The target was arsenate reductase from Pseudomonadota.

Target sequence: MFTIYHNPRCSKSRQTLALLEEQAQKVNKDIAIVEYLKTPLSHDDIRQLLVQLDCSALNMMRVKETEFSEQNLKGANEEVLIDAMANTPKLVERPIVTNGSKAIIGRPPENVLEFF

Starting nanobody, numbered sequentially along the chain: QVQLVESGGGLVQPGGSLRLSCAASGFTYEYGGRYAMGWFRQAPGQGLEAVAAISERGSRTYYADSVKGRFTISRDNSKNTLYLQMNSLRAEDTAVYYCAARRYTPTLNSDLYDYWGQGTLVTVSS

Modelled complex:
Amino acid sequence: MFTIYHNPRCSKSRQTLALLEEQAQKVNKDIAIVEYLKTPLSHDDIRQLLVQLDCSALNMMRVKETEFSEQNLKGANEEVLIDAMANTPKLVERPIVTNGSKAIIGRPPENVLEFF
Amino acid sequence: QVQLVESGGGLVQPGGSLRLSCAASGFTYEYGGRYAMGWFRQAPGQGLEAVAAISERGSRTYYADSVKGRFTISRDNSKNTLYLQMNSLRAEDTAVYYCAARRYTPTLNSDLYDYWGQGTLVTVSS
Repeated sequence: MFTIYHNPRCSKSRQTLALLEEQAQKVNKDIAIVEYLKTPLSHDDIRQLLVQLDCSALNMMRVKETEFSEQNLKGANEEVLIDAMANTPKLVERPIVTNGSKAIIGRPPENVLEFF
Repeated sequence: QVQLVESGGGLVQPGGSLRLSCAASGFTYEYGGRYAMGWFRQAPGQGLEAVAAISERGSRTYYADSVKGRFTISRDNSKNTLYLQMNSLRAEDTAVYYCAARRYTPTLNSDLYDYWGQGTLVTVSS
């Protein structure tokens, strides 16, 4: 089972989903699509993804977004950044794909192929 | 701007050991602050070959089959330094070794790395 945290308006998110669908079908694995802008990640969801990505909160974020600077997040600690992502879903980098134990960010989209 | 500088290369006998270092600098908030990193090598007349990769926090590591069990990648984020411990060296390990960095997930695909060092030469010869 794969889960993709998806933004359909993002070309890299669409490309990652297409690659994931193609490969998952070959191995008969299901895909759950979560539109994280409509169904925001909880704090616990974010912490779980950070473990699976093996990265800092900052590396899971879109630091060039206006909302990042408007919330004065430069230099903020890990918990403040996690809180910001939970409260402002636009700050989450996309797409994120997980198999429940390991996650990748589809930038480039071909990163998803590491699951196969 | 991100800069990567390798050191620790040299001449070593077969069966010997060597530790490479890569000093990283210039990470800024606009570039994510920290990077996944890897070691790649190029022997004379050959293409670039993956050696090892490591996640931003260092808890996940990946190795090419040719070095598995002999080489260990590690990092010390307090020093912004990447390491490659090379044990049981063989003549085929002779190459220029490059440090590389990318944002997000570590990979053994050299084409996906954004920043590269200048390389350090390792020669394994009796």

All structures and binding effects described here were computed, and none was measured experimentally.

Step 1 combined Y29R in CDR1 with E56Q in CDR2. Y29 had rested against target L58 and G75, while E56 had packed against target C55 and S56 and hydrogen-bonded to S56 and N59. The pair was predicted to destabilize binding, so the starting nanobody remained the working design. The variant could not be placed reliably on the target. Losing either the aromatic packing or the strongly hydrogen-bonding carboxylate may have been responsible.

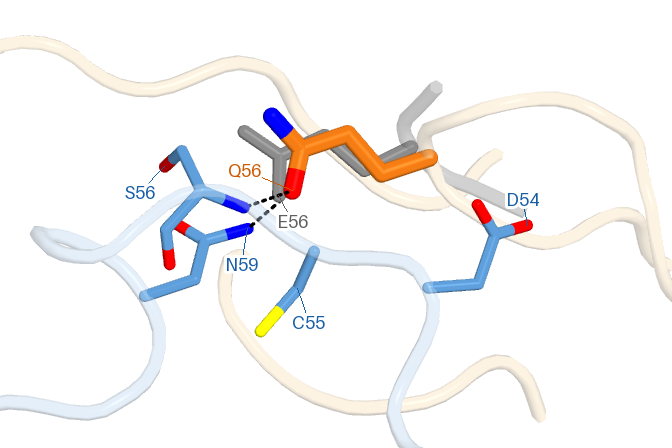
The binder's E56Q site, with the old side chain in gray, the new one in orange and target D54, C55, S56 and N59 in blue. The close-ups each come from a single predicted structure, whose polar contacts are dashed; the text counts only contacts that most of the models share.

Step 2 introduced R57S in CDR2 and R102D in CDR3. R57 had lain against target D54 and C55, bonded to the C55 backbone and formed a salt bridge with E78; R102 had hydrogen-bonded to the backbone of target R107. The variant's predicted affinity came out behind that of the working design. Its binding geometry was uncertain, but neither short replacement seemed able to supply arginine's reach or positive charge.

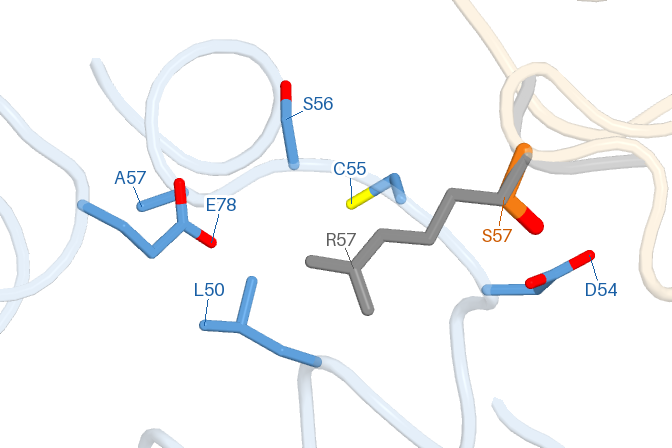
R57S near target D54, C55 and E78, with the variant laid onto the earlier design's pose.

Step 3 made S55N and S59D in CDR2, where both serines had hydrogen-bonded to target D54. The variant was predicted to be an impaired binder and was set aside. No dependable complex emerged. An aspartate beside target D54 could have caused repulsion, and asparagine may have fitted poorly in the space of a serine.

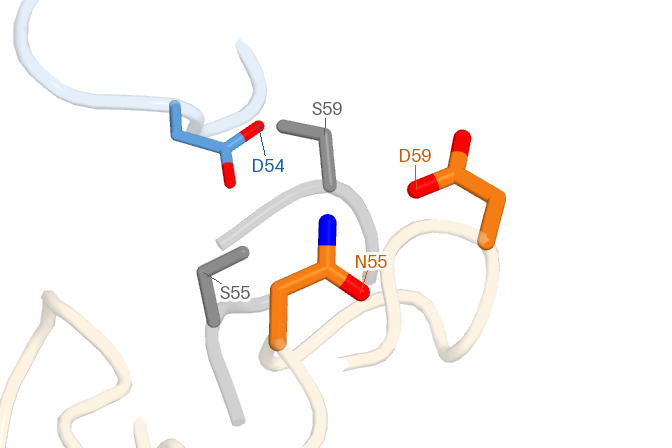
The binder's S55N and S59D mutations around target D54.

Step 4 paired R34E in CDR1 with Y104L in CDR3. The R34 backbone had bonded to target N59, and Y104 had hydrogen-bonded to target E93 while packing against E93, I105 and R107. The variant lost affinity in the prediction, and its position on the target was unresolved. Leucine lacks tyrosine's ring and hydroxyl, a plausible cost, although the charge reversal could also have contributed.

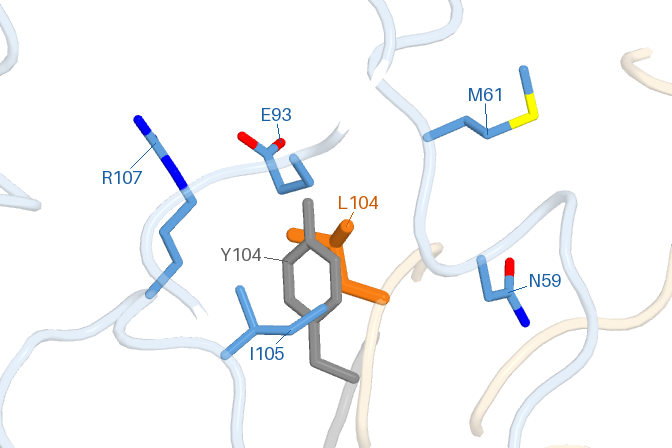
Y104L with target E93, I105 and R107.

Step 5 tested S59R in CDR2 with T107S in CDR3. S59 had bonded to target D54 through both backbone and side chain, and T107 had hydrogen-bonded to target E114. This binder was expected to bind more avidly than the working design and replaced it. R59 kept the backbone bond and packed against target D54, S107 made no persistent contact, and binder Y62 gained packing against target E114. A long, positive side chain probably suited the acidic D54, though this step alone could not separate the mutations.

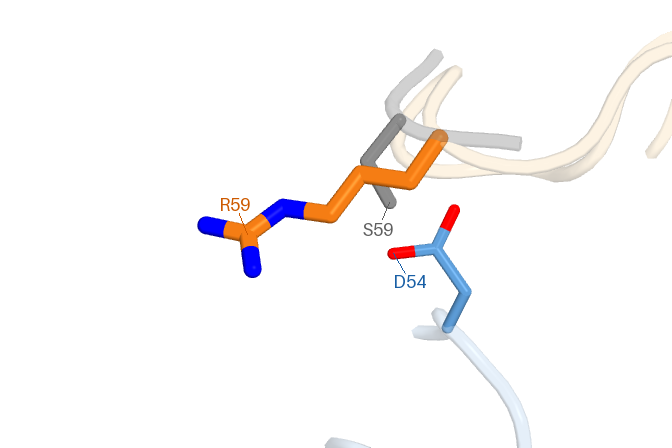
S59R beside target D54.

Step 6 applied the reversion R59S, removing the arginine that lay against target D54 while retaining binder S107. Engineered into the working design, the mutation loosened predicted binding, so R59 stayed. The serine regained its hydrogen bond to target D54, and binder S107 bonded to target E114. However, binder G58 lost its backbone bond to target D54, binder E56 lost packing against target S56, and binder R60 shifted its bond from the backbone of target A103 to that of Q52. The comparison isolated a benefit of R59, perhaps in seating the whole loop.

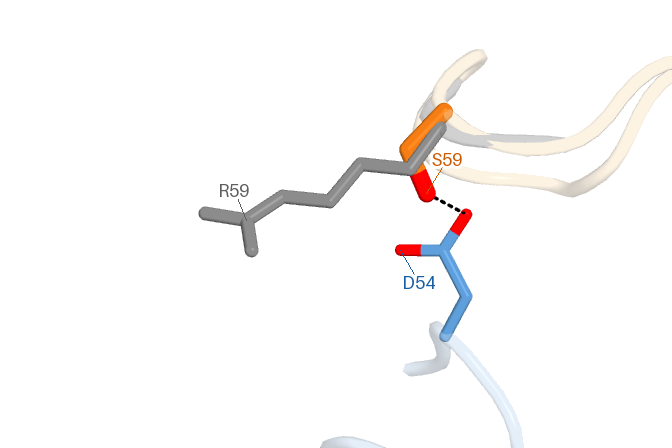
R59S beside target D54.

Step 7 combined S55T in CDR2 with T105A in CDR3. S55 had packed and hydrogen-bonded against target D54; T105 had touched target I104 and bonded to the I105 backbone. The computed effect was destabilizing for binding, and no trustworthy arrangement of the complex was obtained. The added methyl group at binder position 55 may have crowded target D54, or the loss of the T105 hydroxyl may have weakened the hold of CDR3.

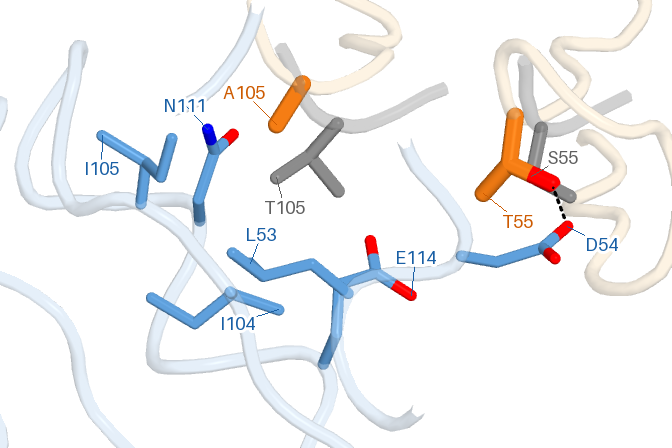
T105A and S55T with target D54, I104 and I105.

Step 8 made Y35L in CDR1 and G58N in CDR2. Y35 had only grazed target N59, whereas the G58 backbone had bonded to target D54. Set against the working design, the variant came out behind in modelled affinity. Its contacts could not be assigned. Glycine permits backbone angles that most residues disfavor and may have helped CDR2 turn around target D54, though a structural role for Y35 was equally possible.

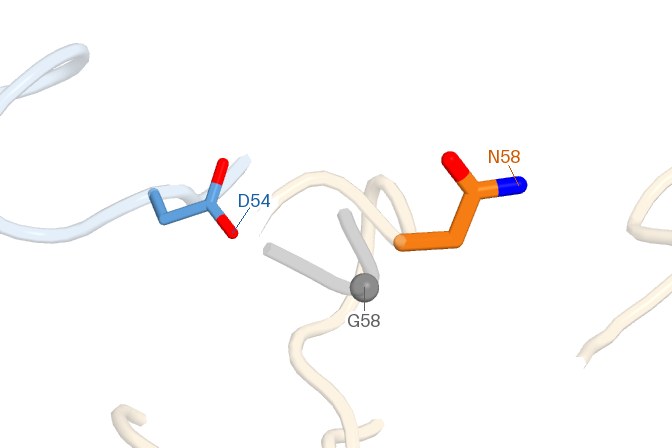
G58N beside target D54.

Step 9 introduced Y29E alone, replacing a CDR1 ring that now rested on target L58 and V63. The prediction was an impaired binder. E29 made only a glancing contact with target K74, binder Y62 lost its contacts with target E114, and binder R103 no longer packed against target V63. A carboxylate was probably a poor substitute for an aromatic ring on this nonpolar patch.

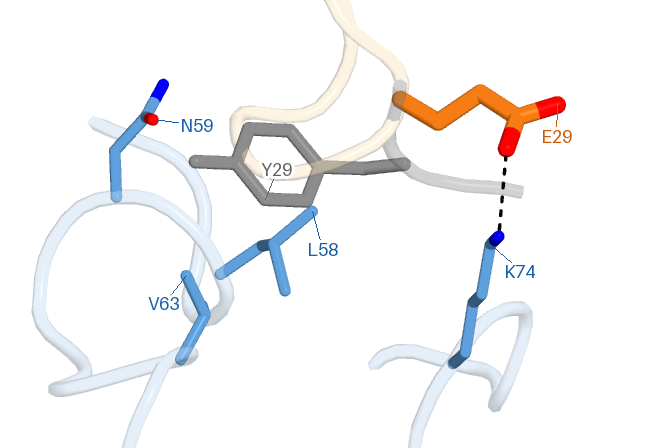
Y29E with target L58, V63 and K74.

Step 10 paired R60I in CDR2 with L108M in CDR3. R60 had bonded to the backbone of target A103 and lain against the similarly charged K102; L108 had no lasting target contact. The variant gained predicted affinity and became the working design. I60 packed against target D54, and M108 brushed target E114. Binder Y31 gained packing against target F68 and K74, and binder S107 bonded to target E114, while binder Y62 lost its E114 contacts and binder R103 its bond to the target L58 backbone. Relief of charge repulsion was a plausible reason, but neither mutation was tested alone.

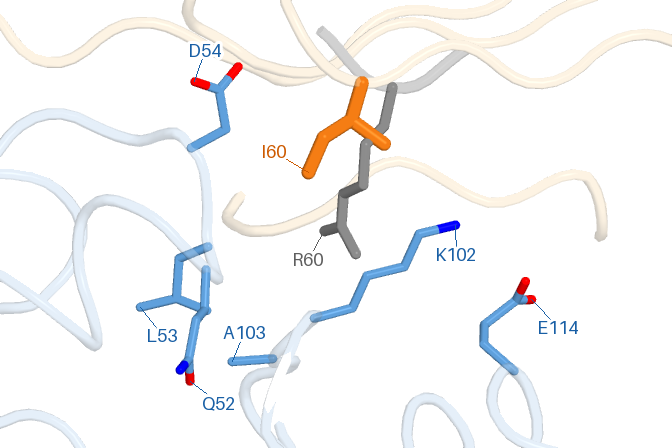
R60I with target D54, K102 and A103.

Step 11 made R103W in CDR3, where the arginine had hydrogen-bonded to the backbone of target M61. This binder was expected to bind far less avidly than the working design, and it had no well-defined position on the target. The site probably needed a slender, flexible hydrogen-bond donor, a role that the bulky, rigid indole could not fill.

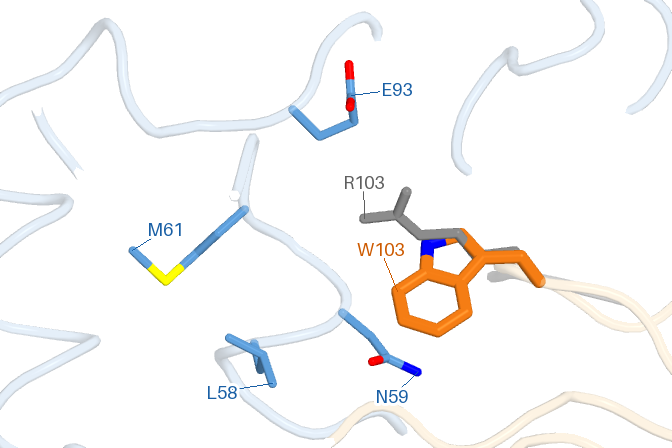
R103W with target L58, N59, M61 and E93.

Step 12 combined G32S in CDR1 with Y104T in CDR3. G32 had lightly touched target L58, and Y104 had retained its contacts with target E93, I105 and R107. In the working design, these mutations greatly loosened modelled binding. No reliable structure resulted. Threonine has a hydroxyl but was probably too short to reach target E93 or replace the ring's packing; an effect of G32S on loop shape could not be excluded.

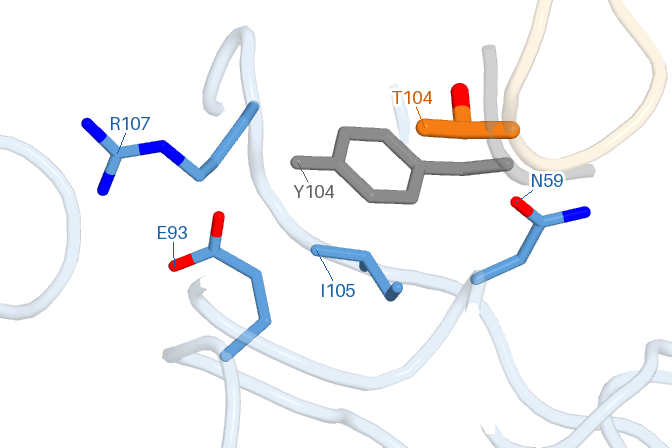
Y104T with target N59, E93, I105 and R107.

Step 13 tested Y31G, removing a CDR1 side chain that had packed against target L58, V63, F68 and K74. The change was predicted to be roughly neutral for binding, and the working design kept Y31. G31 had no consistent contact with the target. The contacts did not explain this tolerance, which suggested that extensive packing in a model need not contribute much to binding.

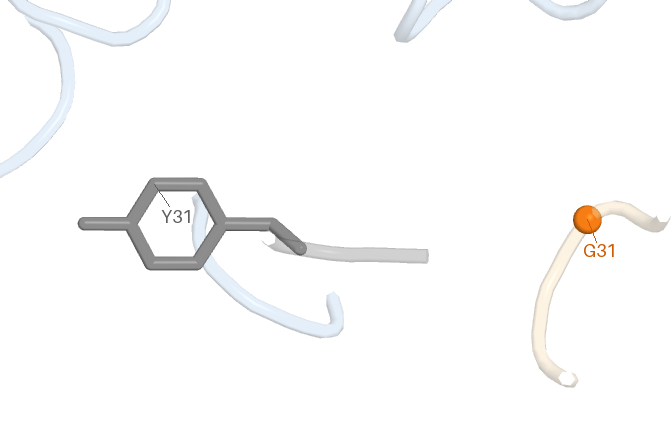
Y31G, with the old binder laid onto the new pose and no target residue close enough to be drawn.

Step 14 introduced R34I in CDR1 and R102P in CDR3. R34 had bonded through its backbone to target N59, and R102 had by then formed a hydrogen bond with target N111. Computed affinity came out behind that of the working design. I34 preserved the backbone bond, but P102 made no stable contact, and neighboring binder R103 lost its bond to target M61. Proline may have distorted CDR3 as well as removing a donor, although R34I could have shared the cost.

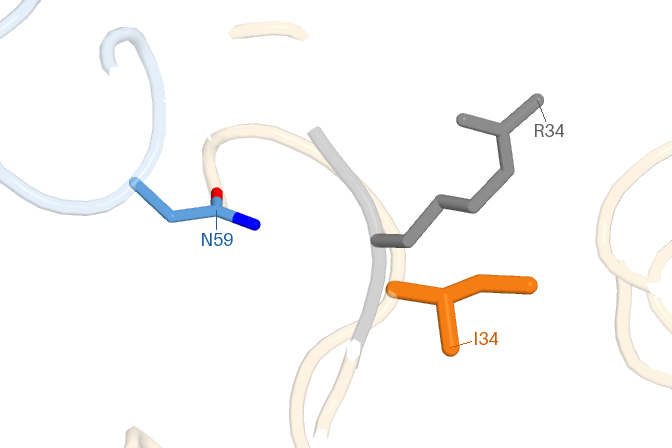
R34I beside target N59.

Step 15 paired S55K in CDR2 with Y104M in CDR3. S55 had hydrogen-bonded to target D54, and Y104 had bonded to target E93 and lain against I105 and R107. The variant was predicted to be a severely impaired binder, with no credible binding geometry. Despite its complementary charge, lysine may have been too long to fit beside target D54, and methionine offered neither a flat ring nor a hydroxyl.

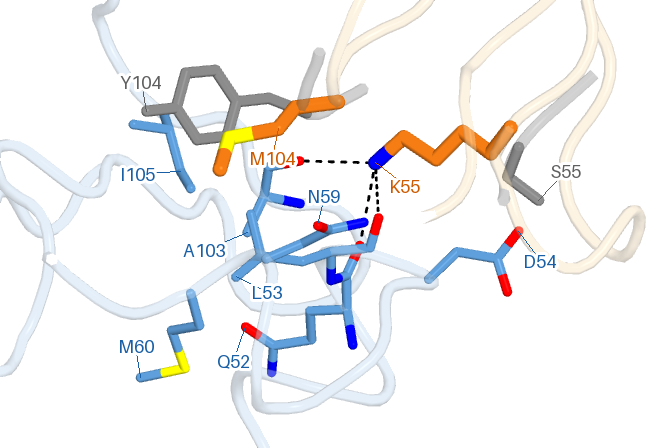
S55K and Y104M with target residues including D54, N59 and I105.

Step 16 made R103I and S107E, both in CDR3. R103 had bonded to the backbone of target M61, and S107 to target E114. The variant lost a great deal of predicted affinity, and its interface was left undetermined. The isoleucine side chain could not donate a hydrogen bond, and the glutamate may have been repelled by target E114; either could have accounted for the loss.

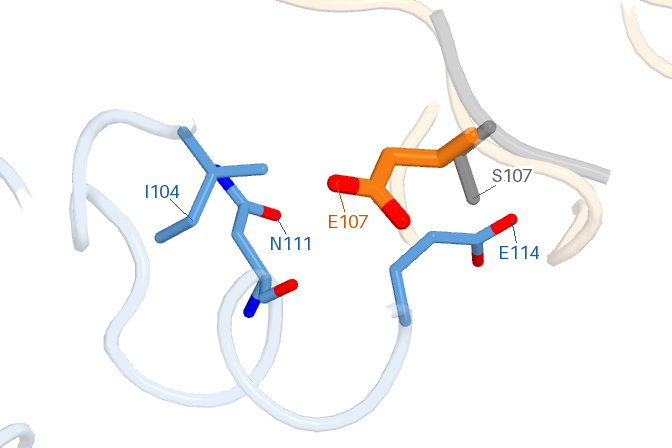
S107E with target I104, N111 and E114.

Step 17 combined E56Q in CDR2 with Y104Q in CDR3. E56 had touched target C55 and hydrogen-bonded to S56 and N59, while Y104 had spanned target E93, I105 and R107. This binder was expected to bind far less avidly than the working design and could not be positioned with any certainty. Glutamine may have been a weaker acceptor than E56, a poor packing substitute for Y104, or both.

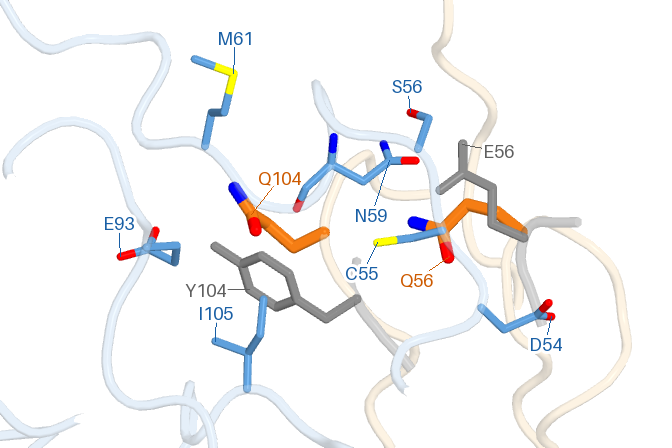
E56Q and Y104Q with target C55, S56, N59, E93 and I105.

Step 18 introduced L112F in CDR3, where the leucine had rested on target P108. The mutation tightened predicted binding and was carried forward. F112 packed against both P108 and E110 of the target, although a bond from the backbone of binder R57 to target D54 was lost. The larger, flat ring probably covered more of the surface around the proline.

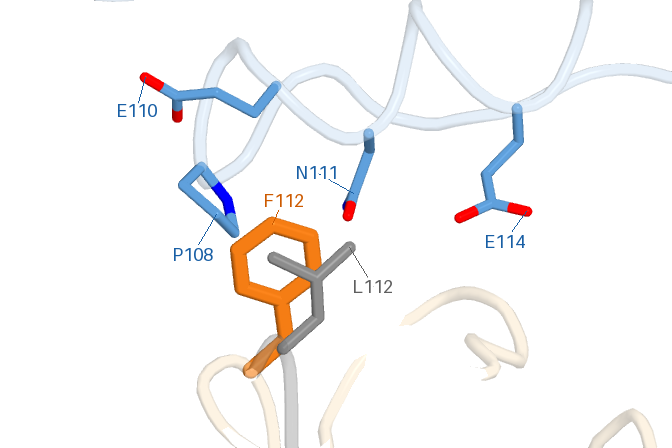
L112F with target P108, E110, N111 and E114.

The best design overall came from step 18 and carried S59R, R60I, T107S, L108M and L112F. It was predicted to bind far better than the starting nanobody, and its interface was modelled with confidence.

Final sequence: QVQLVESGGGLVQPGGSLRLSCAASGFTYEYGGRYAMGWFRQAPGQGLEAVAAISERGRITYYADSVKGRFTISRDNSKNTLYLQMNSLRAEDTAVYYCAARRYTPSMNSDFYDYWGQGTLVTVSS

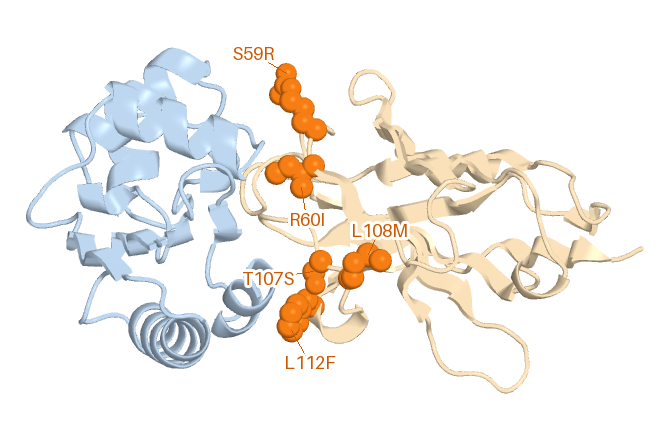
The whole final complex, with the target in pale blue, the binder in pale orange and the side chains that differ from the start as orange spheres.

Taken together, the predictions favored a binder whose CDR2 wrapped around target D54, with a small hydroxyl at position 55, arginines at 57 and 59, glycine at 58 and a nonpolar isoleucine at 60. Next to these, the carboxylate of binder E56 bonded to target S56 and N59. In CDR3 they favored arginines at 102 and 103 as long hydrogen-bond donors, tyrosine at 104 against target E93, I105 and R107, and phenylalanine at 112 over target P108 and E110. In CDR1, tyrosine was preferred at 29, beside target V63, whereas the ring at 31 was dispensable. Single mutations supported binder Y29, R59, R103 and F112 most directly, although R103 was not among the final model's contacts. The other preferences, including the consistent one for Y104, were inferred from paired changes.

The predictions argued against charged residues at binder position 29, acidic residues facing target D54 or E114, larger side chains at binder positions 55 and 58, and hydrophobic replacements for binder R103. They also disfavored variants that gave up the carboxylate of binder E56, the arginine at 102, or the ring and hydroxyl of Y104.